The surface this antibody Fv covers on its target, a DUF3297 family protein from Methylophaga sp., consists mostly of loops, together with a short stretch of helix and parts of strands. It mixes charged side chains with prolines and other nonpolar residues. All structures and outcomes here are computed predictions, and none comes from a binding experiment.

Target sequence: MNDTTSLPVLPDRLSIDPKSPHHIAEIFEHNIGIRVNGKERNDVDEYCISEGWVKIASLKAVDRRGQPLMMKIKGTIEAYYL

Starting Fv: VH: DVQLQESGPSLVKPSQTLSLTCSVTGDSISSDAWSWIRKFPGNRLEYMGYVSSDGSTFYNPSLKSRISITRDTSKNQYYLDLNSVTTEDTATYYCANEDLEYWGQGTLVTVSA VL: DIVLTQSPATLSVTPGNSVSLSCRASQSILIKLHWYQQKSHESPRLLIKYIALSVSGIPSRFSGSGSGTDFTLSINSVETEDFGMYFCQQSLRLPYTFGGGTKLEIK

Co-folded model of the target and the binder:
């Protein structure tokens, strides 16, 4: 029996990057699922529900510091615990 | 250049708390997130957790609240406390930044009566 | 937790020859796969990040490839300094996990 009442509330915006002001370490003790326009994605590095986007890392391009370029994908965002 | 160095006791008795310090030079610890990793005999690596740039923490569930990671930005140090150790906690302990790009040299901690 | 399985466990090679080391993930880890070298009595050293991105100061004979669940570290023209352990590591999900390692021995 799952006790979902003990889980942290998923915020409007969340990043896996521990250096981000939108990172909440407690949440990442759990697995998170993301849907964009009703379709599950497993490549999301950051989401924002109110602004309607997710960010994913691209292997095809890098920024000036050699890190994967972050691409924003717009849509209706749902976040949930797996 | 960023450099990390672990320090602490090399021998800890069962049921005691293992306490280690990571000293960081070459950059401020407030600008990154900082990790502890350990390597068991037999070459198995385990990610233990991190303290983020705002001071919040992630802990590997395998450590079941025995772990605490804290920091002191004025000393440019962060710390590992692992409570209630057993001989199974014998390992080489490494500090590293969260991206695991910069590592300390490692310190062997043996848990033995 | 995501399990990374490395093969072979040990690989013996004559210097000058090329080798490939395998890492397989229990589920897709997308591009979030990194490779480390660890020589005796040293800390791990990042070789390759995000499957195939080069790291400053790493010899060009190291390269990575793969996608999803199957990844390869290639070493062209192995040198005697390359012997040691090689680990893959995933950063898609916390806790991060490491493969069991491949020992590269100079024949």
């Amino acid at each position: 029996m799952n006790d979902t009442t003990s889980l942290p509330v998923l915020p409007d915006r969340l990043s896996i990057d521990p250096k981000s002001p939108h990172h909440i370490a407690e949440i990442f003790e759990h697995n998170i699922g993301i849907r964009v326009n009703g379709k599950e994605r497993n490549d999301v590095d950051e989401y924002c529900i109110s602004e309607g986007w997710v960010k994913i890392a691209s292997l095809k391009a890098v920024d000036r510091r050699g890190q994967p370029l972050m691409m924003k994908i717009k849509g209706t965002i749902e976040a949930y615990y797996l | 250049d960023v450099q990390l160095q672990e320090s602490g006791p090399s021998l800890v008795k069962p049921s005691q708390t293992l306490s280690l310090t990571c000293s960081v030079t070459g950059d401020s610890i407030s600008s990154d997130a900082w990790s502890w990793i350990r390597k068991f005999p037999g070459n198995r690596l385990e990610y233990m957790g991190y303290v983020s740039s705002d001071g919040s923490t992630f802990y590997n569930p395998s450590l079941k609240s025995r772990i605490s990671i804290t920091r002191d930005t004025s000393k440019n140090q962060y710390y590992l406390d692992l409570n209630s150790v057993t001989t199974e906690d014998t390992a080489t302990y490494y500090c590293a930044n969260e991206d695991l790009e910069y590592w300390g040299q490692g310190t062997l901690v043996t848990v033995s009566a | 937790d995501i399990v990374l399985t490395q093969s072979p466990a040990t690989l013996s090679v004559t210097p000058g020859n090329s080798v490939s080391l395998s890492c397989r993930a229990s589920q897709s880890i997308l591009i979030k796969l990194h490779w480390y070298q660890q020589k005796s009595h040293e800390s791990p050293r990042l070789l390759i990040k995000y499957i195939a991105l080069s790291v400053s100061g790493i010899p060009s004979r190291f390269s990575g490839s793969g996608s999803g669940t199957d990844f390869t570290l290639s070493i062209n023209s192995v040198e005697t300094e390359d012997f040691g352990m090689y680990f893959c590591q995933q950063s898609l999900r916390l806790p991060y996990t490491f493969g069991g390692g491949t020992k590269l021995e100079i024949k």

Numbering runs sequentially along each chain. Binder residues carry VH or VL, and residues without a prefix belong to the target. Each candidate is compared with the parent sequence, the best design up to that point. The first parent is the starting Fv, which cannot be placed on the target with confidence.

What happens with VH A33M + VL K49Y + VL L94F?

The candidate ranks worse. It enlarges side chains in CDR-H1 and CDR-L3 and swaps a framework lysine for an aromatic ring. Its placement is as uncertain as the parent's, so no contact explains the result, and the mutations are dropped.

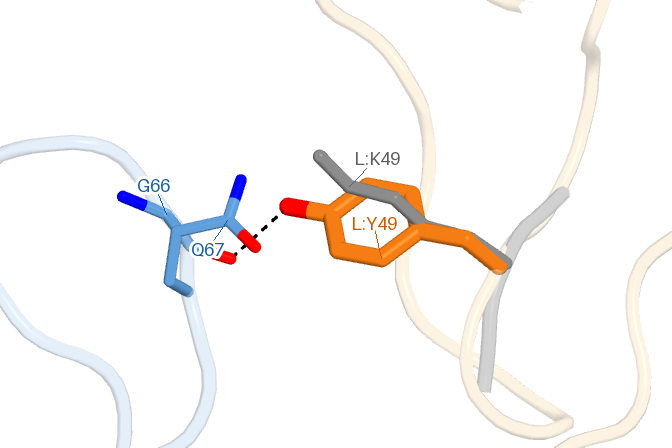
VL K49Y is shown near G66 and Q67, with the old side chain gray, the new one orange and the target's residues blue. Each close-up shows one of several predicted models, with close polar atoms joined by dashes; the text goes by what most predictions agree on, which may be fewer bonds.

How does VH Y50F + VH Y59F + VL R93Q fare?

It ranks lower. Both CDR-H2 tyrosines lose their hydroxyls, and CDR-L3 loses a positive charge. Without a reliable pose before or after, the cost cannot be traced to any one change.

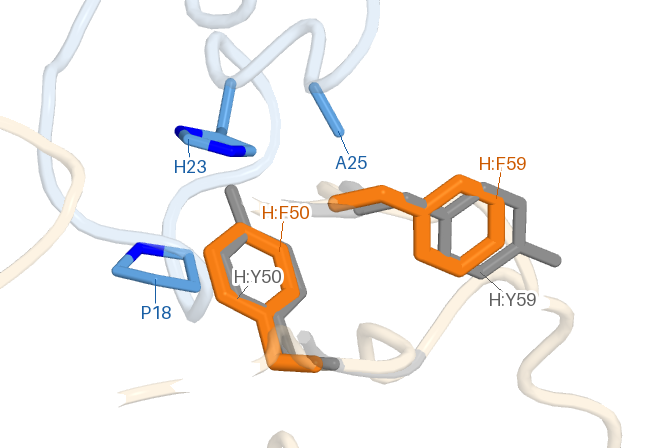
VH Y50F and VH Y59F are shown with P18, H23 and A25.

What about VH Y50L + VH F58L + VL I51V?

This set is predicted to impair binding. Leucines replace aromatic rings in CDR-H2, and a CDR-L2 side chain shortens by a carbon. The docking remains too uncertain to say why.

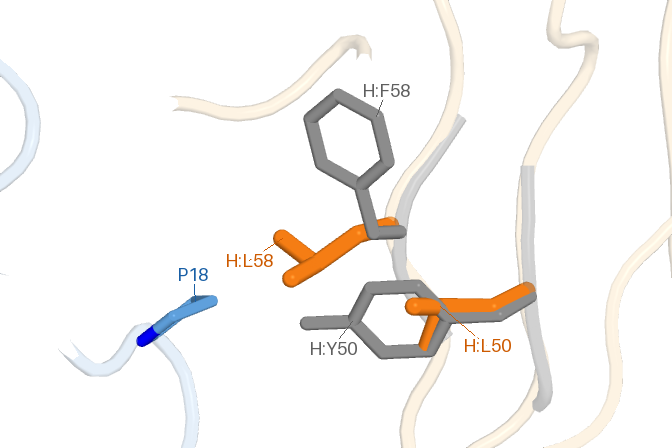
VH Y50L and VH F58L are shown with P18, the old binder laid onto the new pose.

What does VL I31L do?

Predicted affinity falls. This CDR-L1 mutation keeps the size and nonpolar character of the side chain and only moves its branch point. There are no trustworthy contacts to account for the drop.

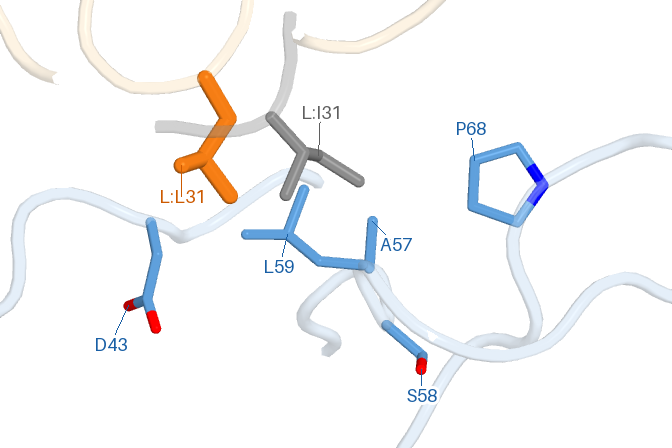
VL I31L is shown with D43, A57, S58, L59 and P68.

Where does VH Y50H + VH S53A + VL I31M rank?

It ranks lower than the parent sequence. CDR-H2 takes a smaller, more polar ring and gives up a serine hydroxyl, while CDR-L1 gains a flexible methionine. The pose is still unresolved, leaving the cause open.

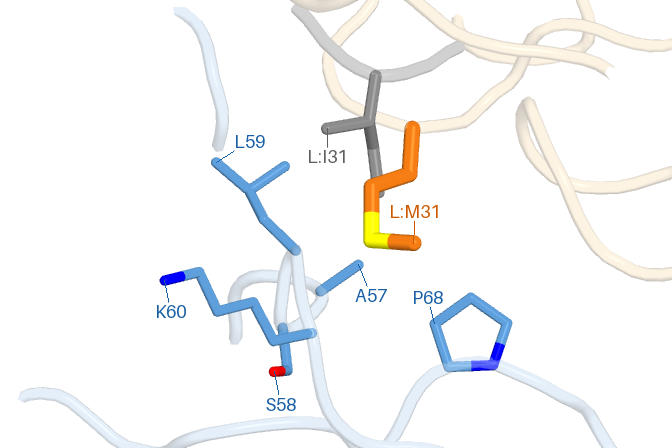
VL I31M is shown with A57, S58, L59, K60 and P68.

What is the effect of VH Y50D?

The mutation is predicted to impair binding. A short acid replaces a large aromatic side chain in CDR-H2, and neither version has a dependable position on the target from which to read a reason.

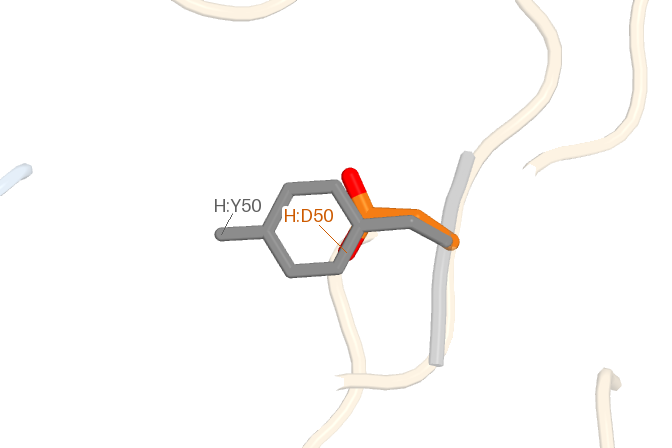
VH Y50D is shown with the old binder laid onto the new pose and no target residue close enough to draw.

And VH S53D?

This candidate ranks worse. It adds a negative charge to CDR-H2 without settling the Fv on the target, so contacts offer no explanation. The starting Fv remains the parent sequence.

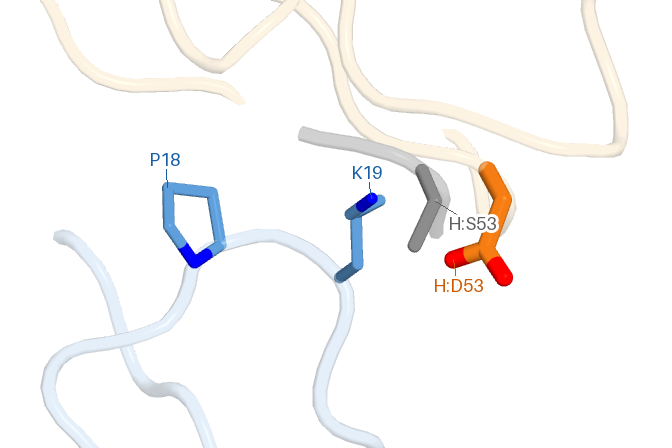
VH S53D is shown with P18 and K19.

What follows from VH E98I?

Predicted affinity rises. Where the glutamate design had no reliable placement, the Fv now docks with this CDR-H3 isoleucine against P18. A proline ring offers a nonpolar surface with no charge to pair, so a hydrocarbon probably suits it better than an acid that must shed water to approach. VH E98I is carried forward.

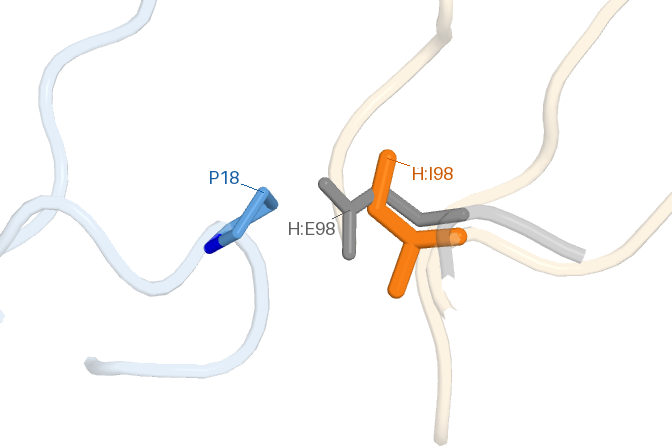
VH E98I is shown with P18.

How does VL Y50I compare?

It ranks far lower. In the parent sequence this CDR-L2 tyrosine lies against P68, and with isoleucine the Fv no longer docks convincingly. Aromatic faces stack well on proline, which suggests that nonpolar character alone is not enough here.

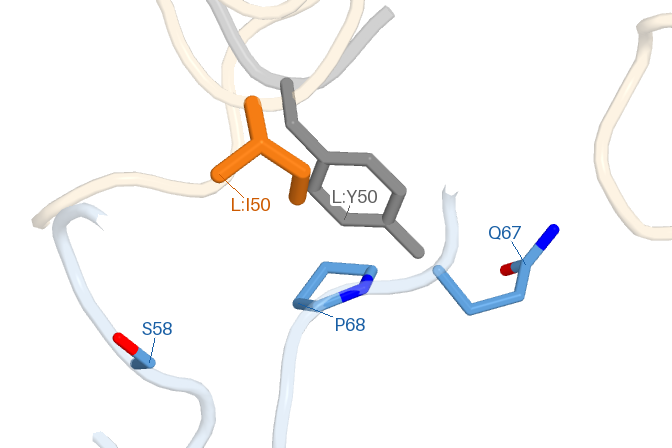
VL Y50I is shown with S58, Q67 and P68.

What about VL Y50A at the same position?

Predicted affinity falls sharply. Alanine removes the ring that rested on P68, and the pose again becomes uncertain. Neither aliphatic replacement stands in for tyrosine, consistent with a need for its broad, flat surface.

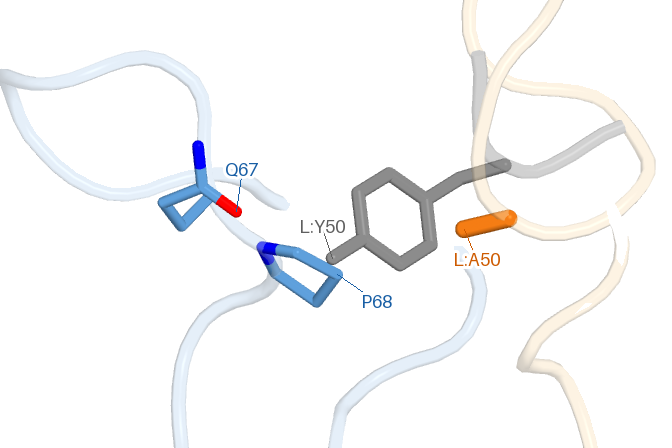
VL Y50A is shown with Q67 and P68.

What comes of VH D32E + VH I98W + VL L53Y?

The combination ranks worse. In CDR-H1, VH D32 only grazes K19, whereas the longer glutamate forms a salt bridge with it. However, the existing bridge from VH D99 to K19 disappears, so the lysine has merely changed partners. VH W98 still meets P18, as the isoleucine did. In CDR-L2, VL Y53 retains the leucine's contact with V62 but loses P68. Either loss could contribute, and the mutations cannot be judged separately.

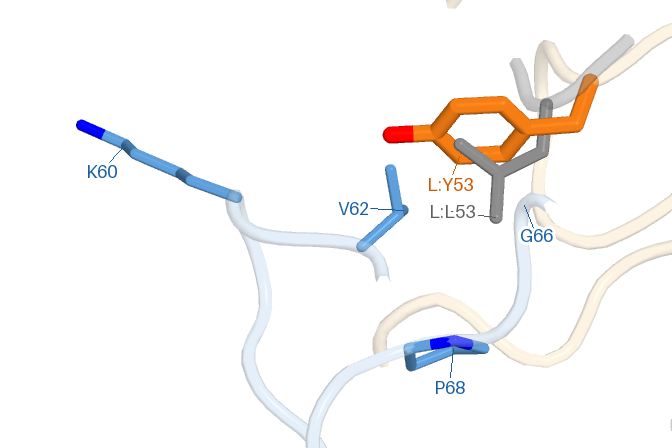
VL L53Y is shown with K60, V62, G66 and P68.

What does VL K32P do?

It is predicted to impair binding severely. The CDR-L1 lysine forms a salt bridge with D45, and the proline version cannot be positioned reliably. Proline both removes the charge and restricts the backbone, so the lost ion pair and a distorted loop are both plausible causes.

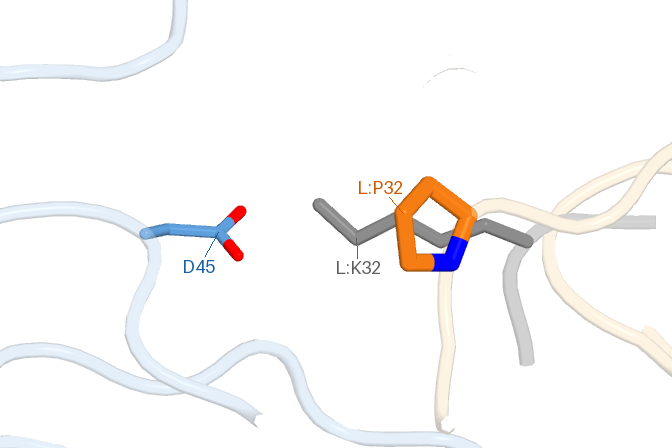
VL K32P is shown with D45.

How does VL L94I fare?

It ranks about the same. Leucine and isoleucine at this CDR-L3 position both rest against F28, which apparently accepts either shape of nonpolar side chain. The parent sequence keeps its leucine.

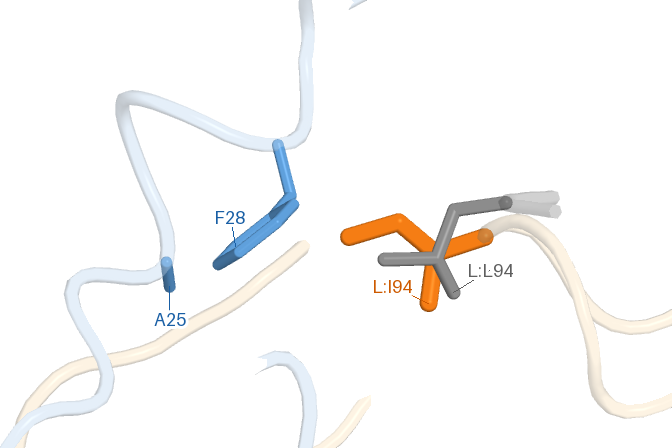
VL L94I is shown with A25 and F28.

What happens with VH D54T?

The candidate ranks far better. The CDR-H2 aspartate has no consistent partner on the target, and threonine only brushes P21 and H23. The larger changes are next door. VH Y50 gains contact with H23, and VH S53 gains a backbone-to-backbone hydrogen bond with P18 and a hydrogen bond to the backbone of K19.

Removing an unpaired charge may let CDR-H2 settle closer to this target loop, so the benefit seems largely indirect. VH D54T joins VH E98I in the parent sequence.

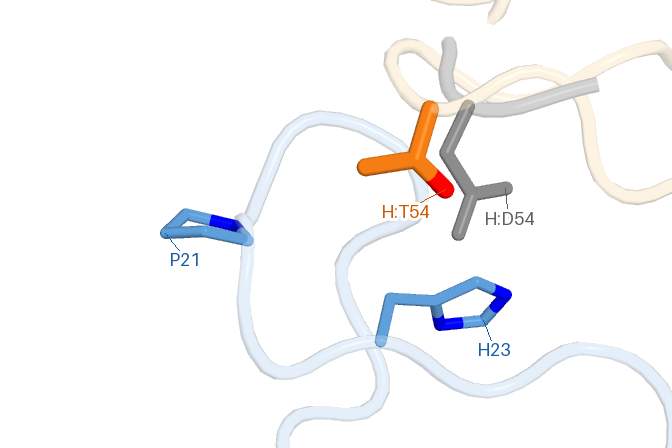
VH D54T is shown with P21 and H23.

What is the result of VH S52N?

Predicted affinity falls. The CDR-H2 serine sits against P18, and asparagine instead makes a hydrogen bond to that residue's backbone. Meanwhile VH S53 loses its backbone bond with P18, VH A33 leaves P18, and VH D32 loses its packing against K19. The larger side chain probably props the loops apart, costing more than its new bond returns.

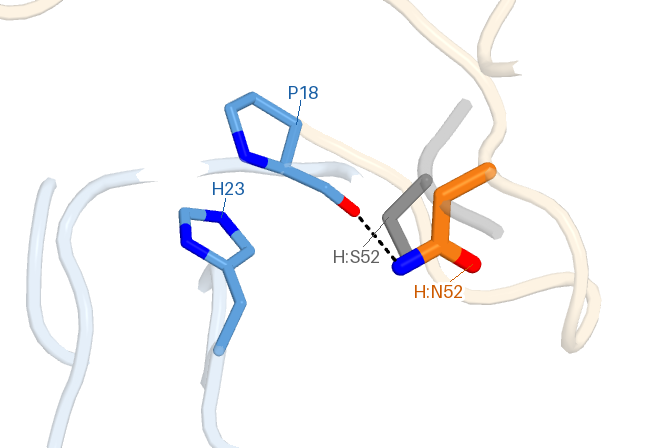
VH S52N is shown with P18 and H23.

How does VH Y50Q rank?

It ranks far worse. In the parent sequence this tyrosine spans P18, H23 and A25 and hydrogen bonds to H23. With glutamine, confidence in the pose is lost. Glutamine can form hydrogen bonds but lacks a broad, rigid ring, and the site likely needs both features. The earlier candidates with phenylalanine, leucine, histidine or aspartate here are consistent with that, though they lack reliable poses and most carry other mutations.

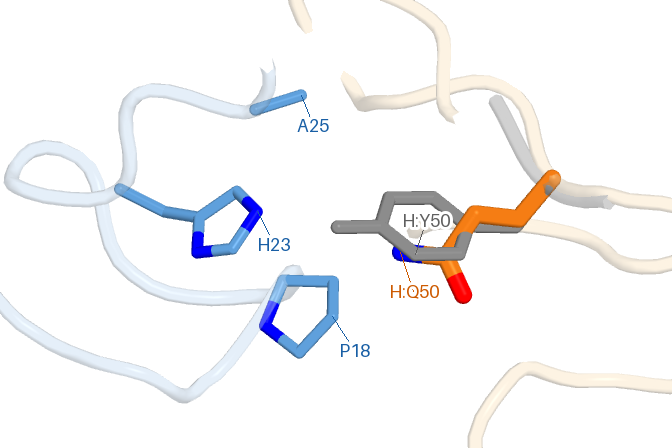
VH Y50Q is shown with P18, H23 and A25, the variant laid onto the earlier design's pose.

What about VH D32G + VL I31T + VL Y50N?

Predicted affinity falls steeply. VH D32 lies against K19, which glycine scarcely reaches. VL I31 covers A57, L59 and P68, while threonine keeps only L59. VL N50 still contacts P68, though with a smaller, polar side chain. Elsewhere, VL K49 loses a hydrogen bond to Q67 and VH K64 gains a salt bridge with E29. Thinner cover over the nonpolar patch is a reasonable explanation, but no mutation is isolated.

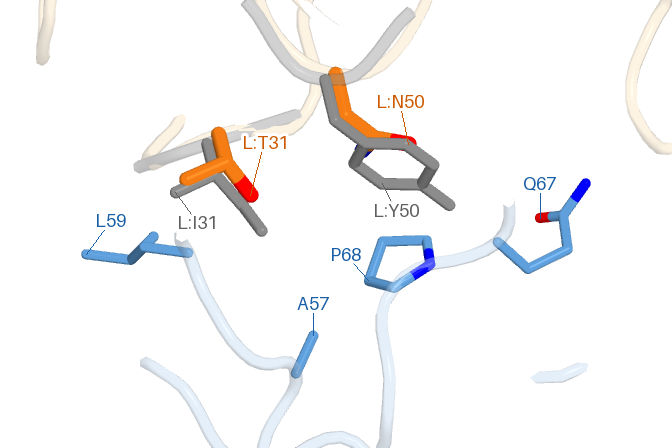
VL I31T and VL Y50N are shown with A57, L59, Q67 and P68.

What does VH S56T + VH F58A + VL L94F do?

This set is predicted to improve binding. In CDR-H2, VH S56 only skims H23 and A25, whereas threonine nestles against I24 and A25 and hydrogen bonds to the backbone of A25. Alanine at VH 58 meets A25 more fully than the much larger phenylalanine did. VL 94 exchanges a faint touch on F28 for packing against E29. The backbones of VH T57 and VH Y59 gain hydrogen bonds to E26 and E29 respectively, although VL K49 loses its bond to Q67.

Clearing the bulky ring may let CDR-H2 lie closer to the helix, but the credit belongs to the set as a whole. VL L94F also appears in the first candidate, which ranks worse, so its own value is unknown. All three mutations are kept.

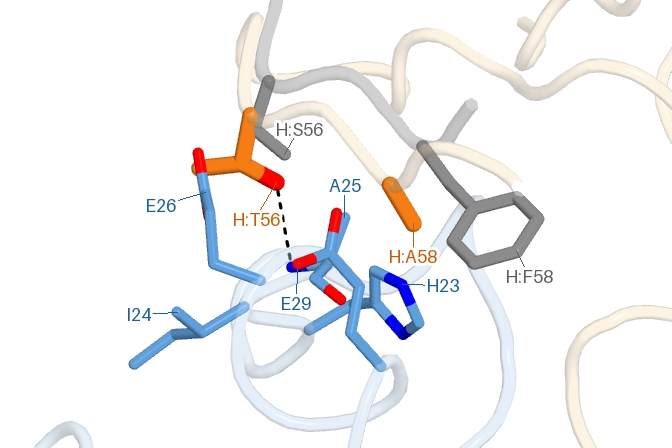
VH S56T and VH F58A are shown with H23, I24, A25, E26 and E29.

The best design overall carries VH D54T + VH S56T + VH F58A + VH E98I + VL L94F. It ranks far better than the starting Fv, and its predicted interface is confident.

Final Fv: VH: DVQLQESGPSLVKPSQTLSLTCSVTGDSISSDAWSWIRKFPGNRLEYMGYVSSTGTTAYNPSLKSRISITRDTSKNQYYLDLNSVTTEDTATYYCANIDLEYWGQGTLVTVSA VL: DIVLTQSPATLSVTPGNSVSLSCRASQSILIKLHWYQQKSHESPRLLIKYIALSVSGIPSRFSGSGSGTDFTLSINSVETEDFGMYFCQQSLRFPYTFGGGTKLEIK

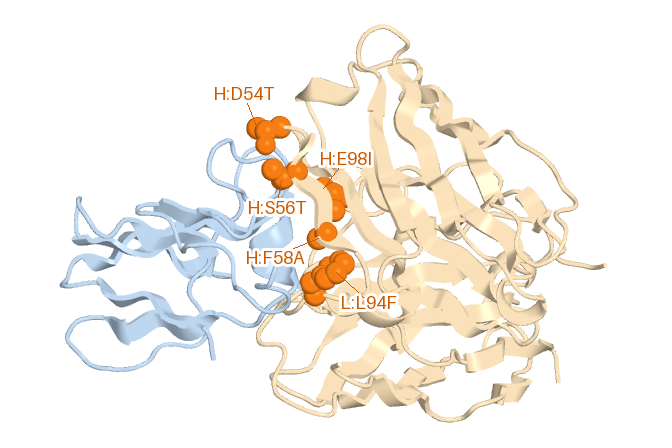
The whole final complex is shown with the target pale blue, the binder pale orange and the side chains that differ from the start as orange spheres.

So what does this target want from a binder?

Around P18, K19 and H23, the predictions favor a nonpolar side chain at VH 98, tyrosine at VH 50, small serines at VH 52 and VH 53, and a neutral threonine at VH 54. VH A33 also meets P18, while VH D99 pairs with K19 and VH D32 lies against it. Along the helix from A25 to E29, they favor close approach and backbone hydrogen bonds, obtained with VH T56, VH A58 and VL F94 together.

On the VL side, the predictions favor tyrosine at VL 50 against P68 and lysine at VL 32 opposite D45. The aliphatic VL I31, VL I51 and VL L53 cover the patch formed by A57, L59, V62 and P68.

They disfavor acids at VH 54 and VH 98, replacing the tyrosine at position 50 of either chain, and proline at VL 32. They also caution against pursuing a new hydrogen bond or salt bridge when it displaces contacts that neighboring residues already make.